# Mutants of a minibinder against allophanate hydrolase

The target is allophanate hydrolase from Candidatus Rhodobacter lobularis.

Target sequence: MRQDACAPDYTFHALTVGQVPRPGMLRTTQGAGGAITVELWDMPVTGFGGFMKTIPAPLGIGTITLADGTAVQGFVCEAIACEGAKDITHIADWRKYLAETT

Starting binder: SSPTMTVEIPYDEELRLFLEAMIKLVRILDNQQTIARGEAGGEEEKRMKKQIVEDKAELVRLKKELKKESPAGYARFEKAEAEVIAEAAKQ

Computed backbone of the complex, before any changes:
Amino acid sequence: MRQDACAPDYTFHALTVGQVPRPGMLRTTQGAGGAITVELWDMPVTGFGGFMKTIPAPLGIGTITLADGTAVQGFVCEAIACEGAKDITHIADWRKYLAETT
Amino acid sequence: SSPTMTVEIPYDEELRLFLEAMIKLVRILDNQQTIARGEAGGEEEKRMKKQIVEDKAELVRLKKELKKESPAGYARFEKAEAEVIAEAAKQ
Repeated sequence: MRQDACAPDYTFHALTVGQVPRPGMLRTTQGAGGAITVELWDMPVTGFGGFMKTIPAPLGIGTITLADGTAVQGFVCEAIACEGAKDITHIADWRKYLAETT
Repeated sequence: SSPTMTVEIPYDEELRLFLEAMIKLVRILDNQQTIARGEAGGEEEKRMKKQIVEDKAELVRLKKELKKESPAGYARFEKAEAEVIAEAAKQ
């Protein structure tokens, strides 16, 4: 595992569709979003299909552009889940958001 | 040495625990299959056996933490774990 940031192309929301808030990343107009703090994990390719089956709505997998311009697969959210959710793009960091709300 | 891919998550404790546990599970199964098929040389097989022991210990720890963090997430993981194990047994 390593910490990184995505390109400044993503909105970030505190999703409220469950019992606890969850981070939601969604691609927006290039350069118009935040550089969201992310973690990068290496997974065996053979496990990815089984892993995909476990991902609950409103989360999904999309192509994430990192700050250095490289692309990886990563978690995005469905756009409808962002409606009514708190926009935390200006915070750009889930741990920082949680610290501010305690 | 199975091929890997990079997966991105926004930092979230449940997502991290779930993903890390799944990585350990898949690597255990992949390494066990490679050894069972005789596809690892002597030193590589030793490294894989050590990795299996370490990954099994970490999987137990991660599952306990996931259950504490999110009972619903733990239930999803156990269902996925059973499916992944069953699928691996067919191959």

Nothing here is measured: both the structures and the effects on binding are computed predictions.

## The strand and first helix

The first mutant has isoleucine in place of Leu19, a first-helix residue that rests on the target's Trp41 and Phe51. Its predicted grip loosens relative to the starting binder, which stays the reference, the best design so far. Ile19 keeps Phe51 and reaches target Phe75 but leaves Trp41, so branching near the backbone probably fits these rings less well.

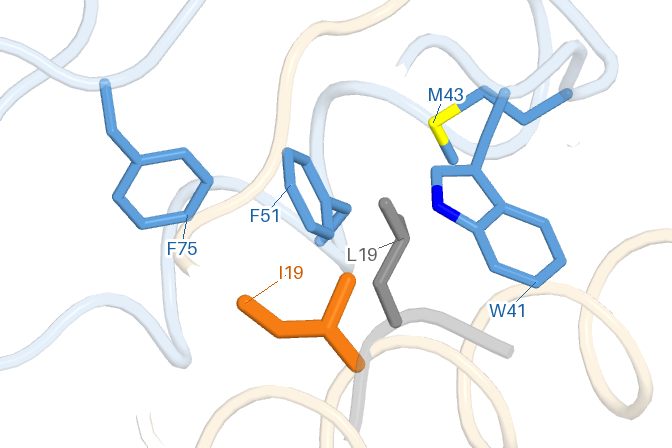
Isoleucine (orange) in place of Leu19 (gray), with target Trp41, Phe51 and Phe75 in blue. Throughout, dashed lines are the polar contacts of just the one model drawn; some don't hold up in repeat predictions, and the text doesn't count them.

Next comes tyrosine in place of Val7, a strand residue that pairs backbones with target Trp41 and touches Phe48. As far as predicted binding goes, the mutation is detrimental. The ring adds target Met43 and Gln73, but the binder's Met5 loses Phe48 and Gln73, suggesting that tyrosine crowds out its neighbor.

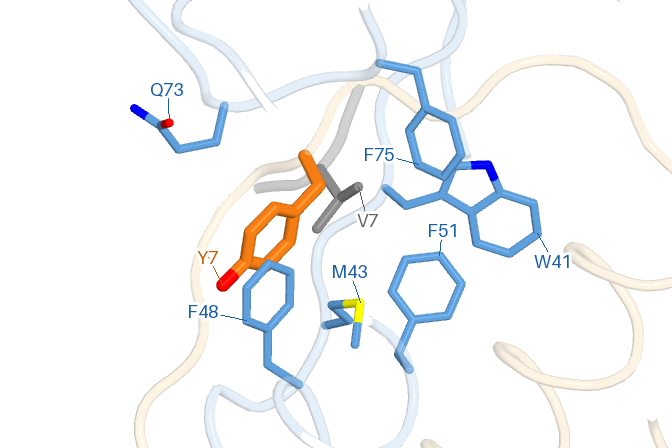
Tyrosine in place of Val7, with target Trp41, Met43, Phe48 and Gln73.

A double mutant has isoleucine in place of Thr4, which touches target Met43, and tyrosine in place of Glu8, which lies against target Met25, Val38, Leu40, Ile64 and Gly74 and bonds to the Gln73 and Phe75 backbone. Basically, the pair leaves modelled binding about where it was. Ile4 adds target Asp42 and Pro44, while Tyr8 keeps the backbone pairing and trades a side-chain hydrogen bond for packing against Phe75. Gains and losses may cancel.

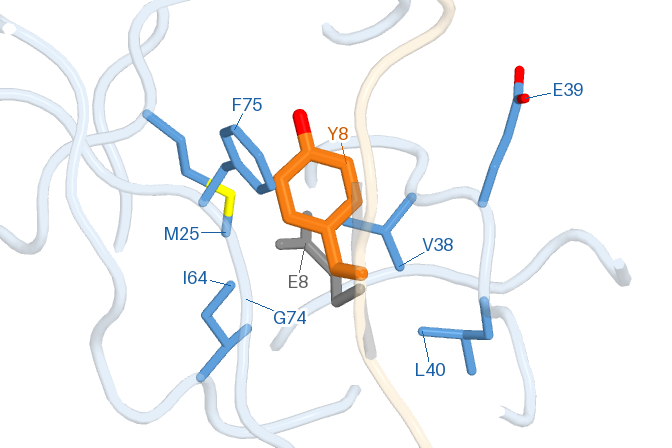
Tyrosine in place of Glu8, with target Met25, Val38, Ile64 and Phe75.

Now take asparagine in place of Thr4, beside target Met43, with phenylalanine in place of Thr6, which touches target Leu40 and Val72 and hydrogen-bonds to Asp42. Were the binder to take on both, the expected result would be a loss of binding. Asn4 picks up a bond to Asp42, but Phe6 gives up that bond and the Leu40 contact. The ring may be too bulky, though the two effects cannot be separated.

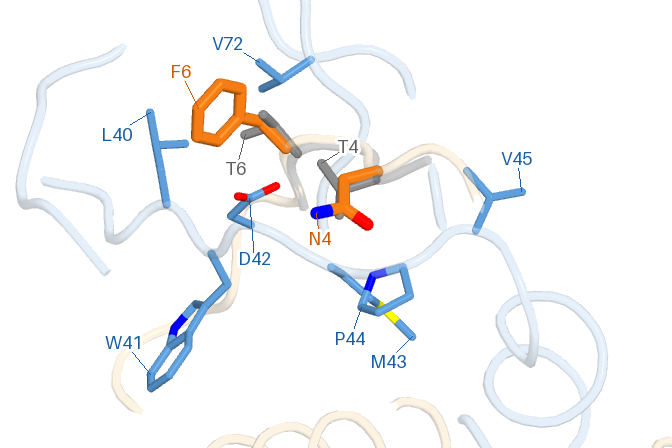
Asparagine in place of Thr4 and phenylalanine in place of Thr6, with target Leu40, Asp42, Met43 and Val72.

On the first helix, glutamate goes in place of Asp30, which hydrogen-bonds to target Thr46. The computed grip neither tightens nor loosens. Glu30 makes the same bond, so the site seems to tolerate an extra methylene.

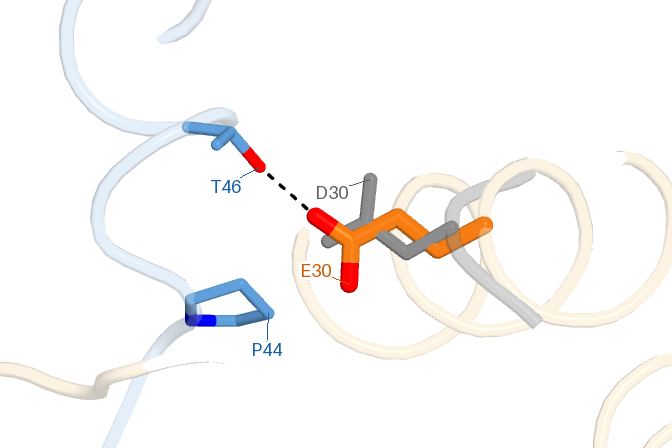
Glutamate in place of Asp30, with target Pro44 and Thr46.

## The strand, its loop and the helices

This mutant has isoleucine in place of Pro10, a loop residue against target Phe12, Pro23 and Met25, and alanine in place of Val26, which meets target Pro44 and Gly47 from the first helix. For predicted binding, the pair is beneficial, and both mutations enter the reference. Ile10 keeps proline's partners and adds target Trp94, while Ala26 retains only Pro44. Isoleucine may fill the hydrophobic patch better, or alanine may let the helix settle, as the binder's Met22 now reaches Gly47. Neither is tested alone.

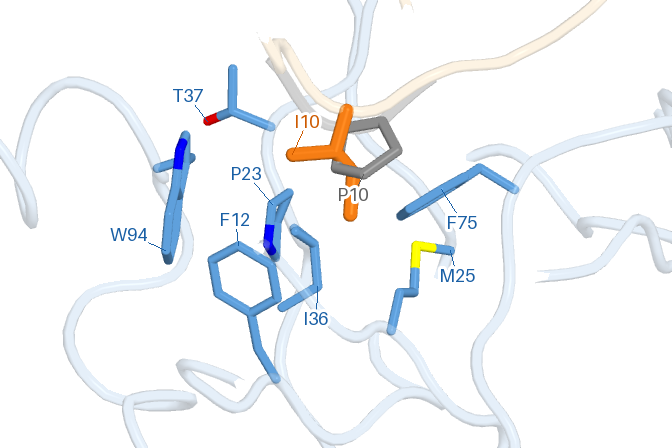
Isoleucine in place of Pro10, with target Phe12, Pro23, Met25 and Trp94.

Lysine in place of Ile9 comes with phenylalanine in place of Glu83. Ile9 pairs backbones with target Glu39 and leans on Trp41, while Glu83, on the third helix, forms a salt bridge with target Lys53. Basically, these mutations push predicted binding downward. Lys9 only grazes Glu39, and Phe83 touches Lys53 with no charge to offer. The lost strand contacts, the lost bridge or both could be responsible.

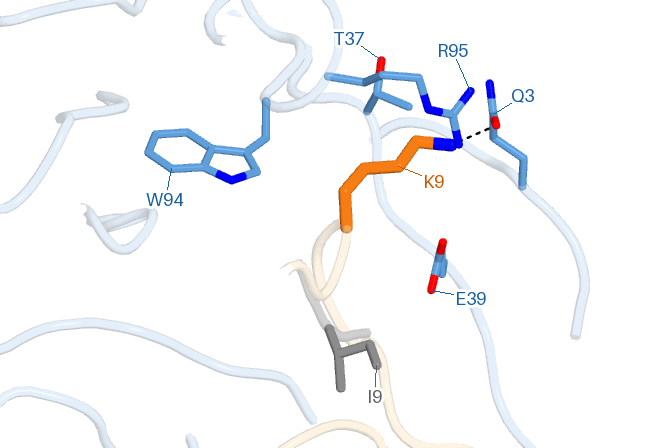
Lysine in place of Ile9, with the earlier binder overlaid on the new pose near target Thr37, Glu39 and Trp94.

Histidine in place of Thr6 alters the strand's contact with target Leu40, Val72 and Asp42. Were the binder to adopt it, modelled binding would weaken. His6 keeps both hydrophobic partners but not the Asp42 bond, and the binder's Val7 leaves target Met43 and Phe48. The ring appears to disturb how the strand sits.

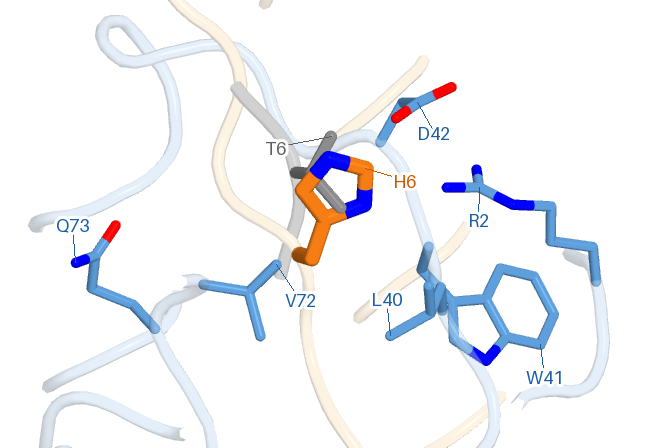
Histidine in place of Thr6, with target Leu40, Asp42 and Val72.

Tyrosine in place of Thr6 brings a larger ring to those same three partners. The predicted grip loosens. Tyr6 loses all three and merely brushes target Trp41 and Gln73. Taken with the phenylalanine and histidine mutants, this suggests a site suited to a small side chain with both a methyl and a hydroxyl.

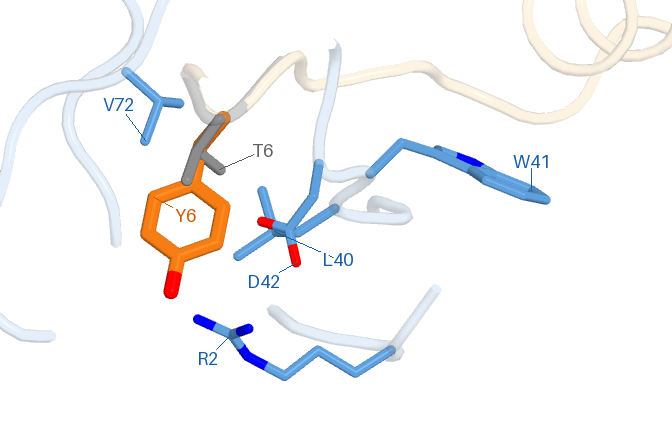
Tyrosine in place of Thr6, with target Leu40, Trp41, Asp42 and Val72.

Another mutant has lysine in place of Glu8 and tyrosine in place of Ile9, residues whose backbones together bond to target Gln73, Phe75 and Glu39. As far as computed binding goes, the combination is severely detrimental. The binder moves on the target: Lys8 makes only glancing contact, Tyr9 lands on target Met25 and Val38, and even the binder's Pro3 and Met5 lose their backbone bonds. The strand seems to slip out of register, though neither mutation can be singled out.

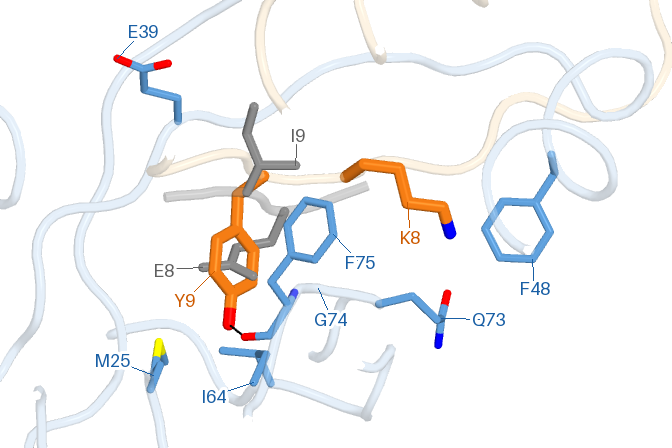
Lysine in place of Glu8 and tyrosine in place of Ile9, with target Met25, Glu39, Gln73 and Phe75.

Glutamate in place of Asp12 is paired with glutamine in place of Met22. In the loop, Asp12 forms a salt bridge with target Arg22 and touches Pro23; on the first helix, Met22 covers target Met43, Gly47, Gly50 and Phe51. Basically, the pair pushes predicted binding far downward. Glu12 keeps both partners, whereas Gln22 keeps only Phe51. A polar amide on a nonpolar surface is a plausible cause, but the longer side chain at 12 may also cost something.

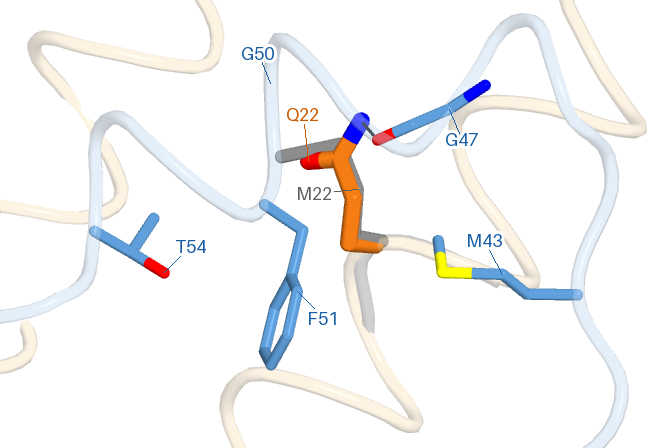
Glutamine in place of Met22, with target Met43, Gly47, Gly50 and Phe51.

Aspartate then goes in place of both Glu8, with its bonds to target Gln73 and Phe75, and Arg76, a third-helix residue that bonds to the target's Thr54 backbone and touches Pro56. Were the binder to take on both, expected binding would hardly change, and the reference stands. Yet the binder repositions, Asp8 only skims target Val38 and Glu39, and Asp76 has no consistent partner. The contacts do not explain why this costs so little.

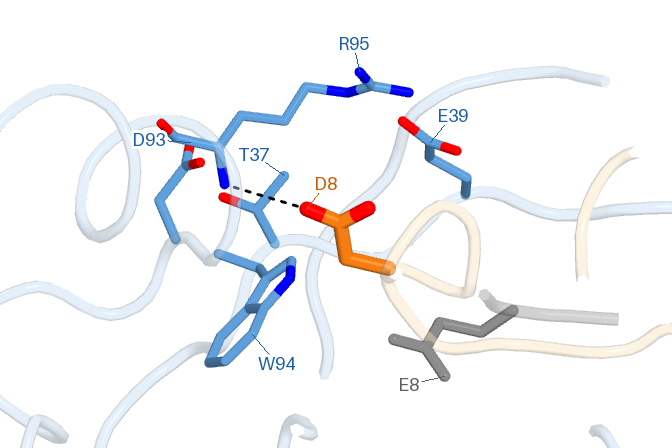
Aspartate in place of Glu8, with the earlier binder superposed on the new pose near target Thr37, Glu39 and Arg95.

## Around the target's Phe75 and Arg95

Histidine in place of Leu15 changes a first-helix residue lying against target Phe75. The modelled grip is neither tighter nor looser, and the mutation is not kept. His15 still meets Phe75, so its ring can probably stand in for leucine.

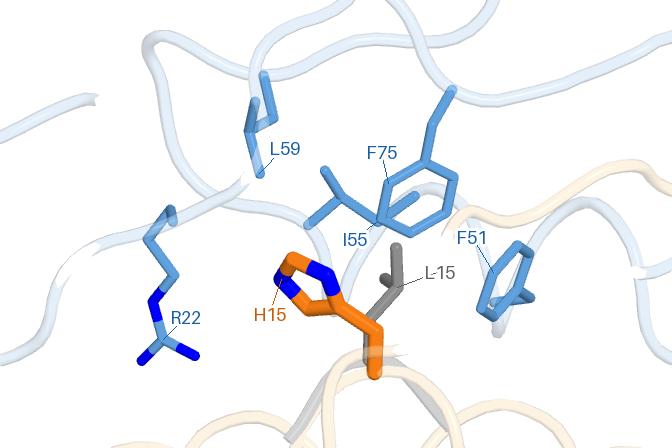
Histidine in place of Leu15, with target Leu59 and Phe75.

Glycine in place of Tyr11 removes a loop side chain that rests on target Glu39 and Arg95. As far as predicted binding goes, this is beneficial, and the mutant becomes the reference. Gly11 scarcely reaches the target, and the binder's Arg16 now sits near the similarly positive Arg95, so the contacts do not account for the gain. Perhaps glycine relieves strain in the loop.

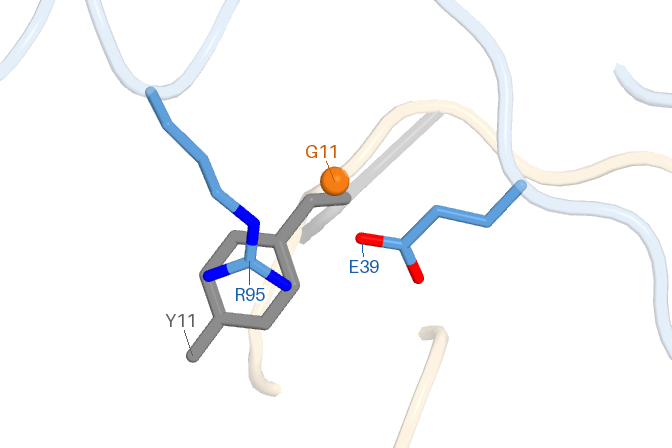
Glycine in place of Tyr11, with target Glu39 and Arg95.

## Along the target's helix and beside its Pro23

On the strand, asparagine goes in place of Met5, which pairs backbones with target Met43 and nestles against Val45, Phe48 and Gln73. Basically, it pushes computed binding sharply downward. Asn5 keeps the pairing and hydrogen-bonds to Gln73 but abandons Val45 and Phe48, and the binder's Met22 loses target Gly50 and Phe51. A polar bond apparently cannot replace methionine's hydrophobic reach.

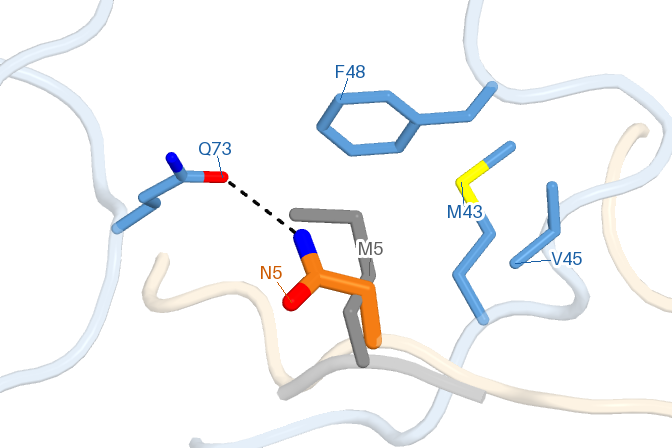
Asparagine in place of Met5, with target Met43, Val45, Phe48 and Gln73.

Consider phenylalanine in place of Asp12, which in this reference touches target Pro23. Were the binder to take it on, the predicted result would be a large loss of binding. The mutant cannot be placed reliably on the target, so there are no new contacts to interpret. The loop may need a short polar residue here, which would also fit the glutamate double mutant.

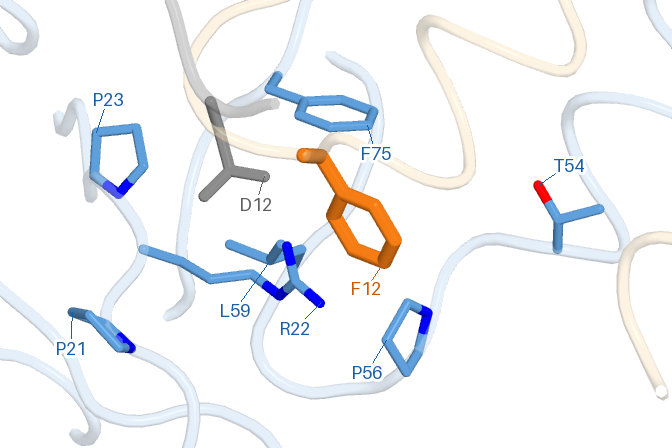
Phenylalanine in place of Asp12, with target Arg22, Pro23 and Leu59.

Lysine in place of Phe18 replaces a first-helix ring lying on target Phe51 and Thr54. The predicted grip tightens, and lysine joins the reference. Lys18 keeps both contacts and adds a hydrogen bond to the Thr54 backbone. Its methylenes probably supply the packing while its amine reaches a carbonyl that phenylalanine cannot bond to.

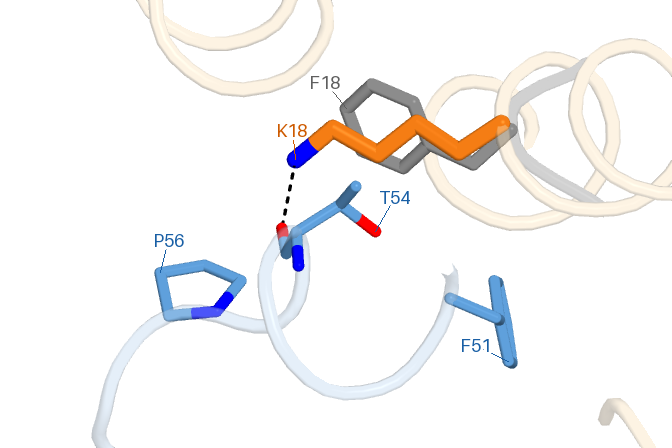
Lysine in place of Phe18, with target Phe51, Thr54 and Pro56.

## The whole interface

The best design overall carries Ile10, Gly11, Lys18 and Ala26. It is predicted to bind far better than the start, and its interface is modelled with confidence.

Final binder: SSPTMTVEIIGDEELRLKLEAMIKLARILDNQQTIARGEAGGEEEKRMKKQIVEDKAELVRLKKELKKESPAGYARFEKAEAEVIAEAAKQ

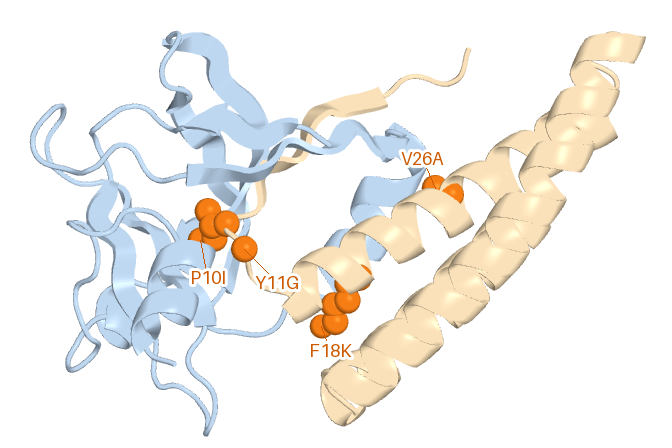
The final complex, with the target pale blue, the binder pale orange and side chains that differ from the start as orange spheres.

The predictions favor a binder strand whose backbone pairs with the target's Glu39, Trp41 and Met43 on one side and Gln73 and Phe75 on the other. They prefer a long hydrophobic Met5, compact Thr6 and Val7 and, on the evidence of double mutants only, Ile9. In the binder's loop they favor Gly11 and a short, acidic Asp12, while Ile10 and the helix's Ala26 are supported only as a pair.

On the binder's first helix, they favor Leu19 against target Trp41 and Phe51, probably a nonpolar Met22, and a Lys18 that both packs and hydrogen-bonds. Binder positions 15 and 30 tolerate the substitutions tried. The changes to avoid, by these predictions, are rings at binder positions 6, 7 and 12, a short polar residue at 5, isoleucine at 19, and lysine at 8 combined with tyrosine at 9.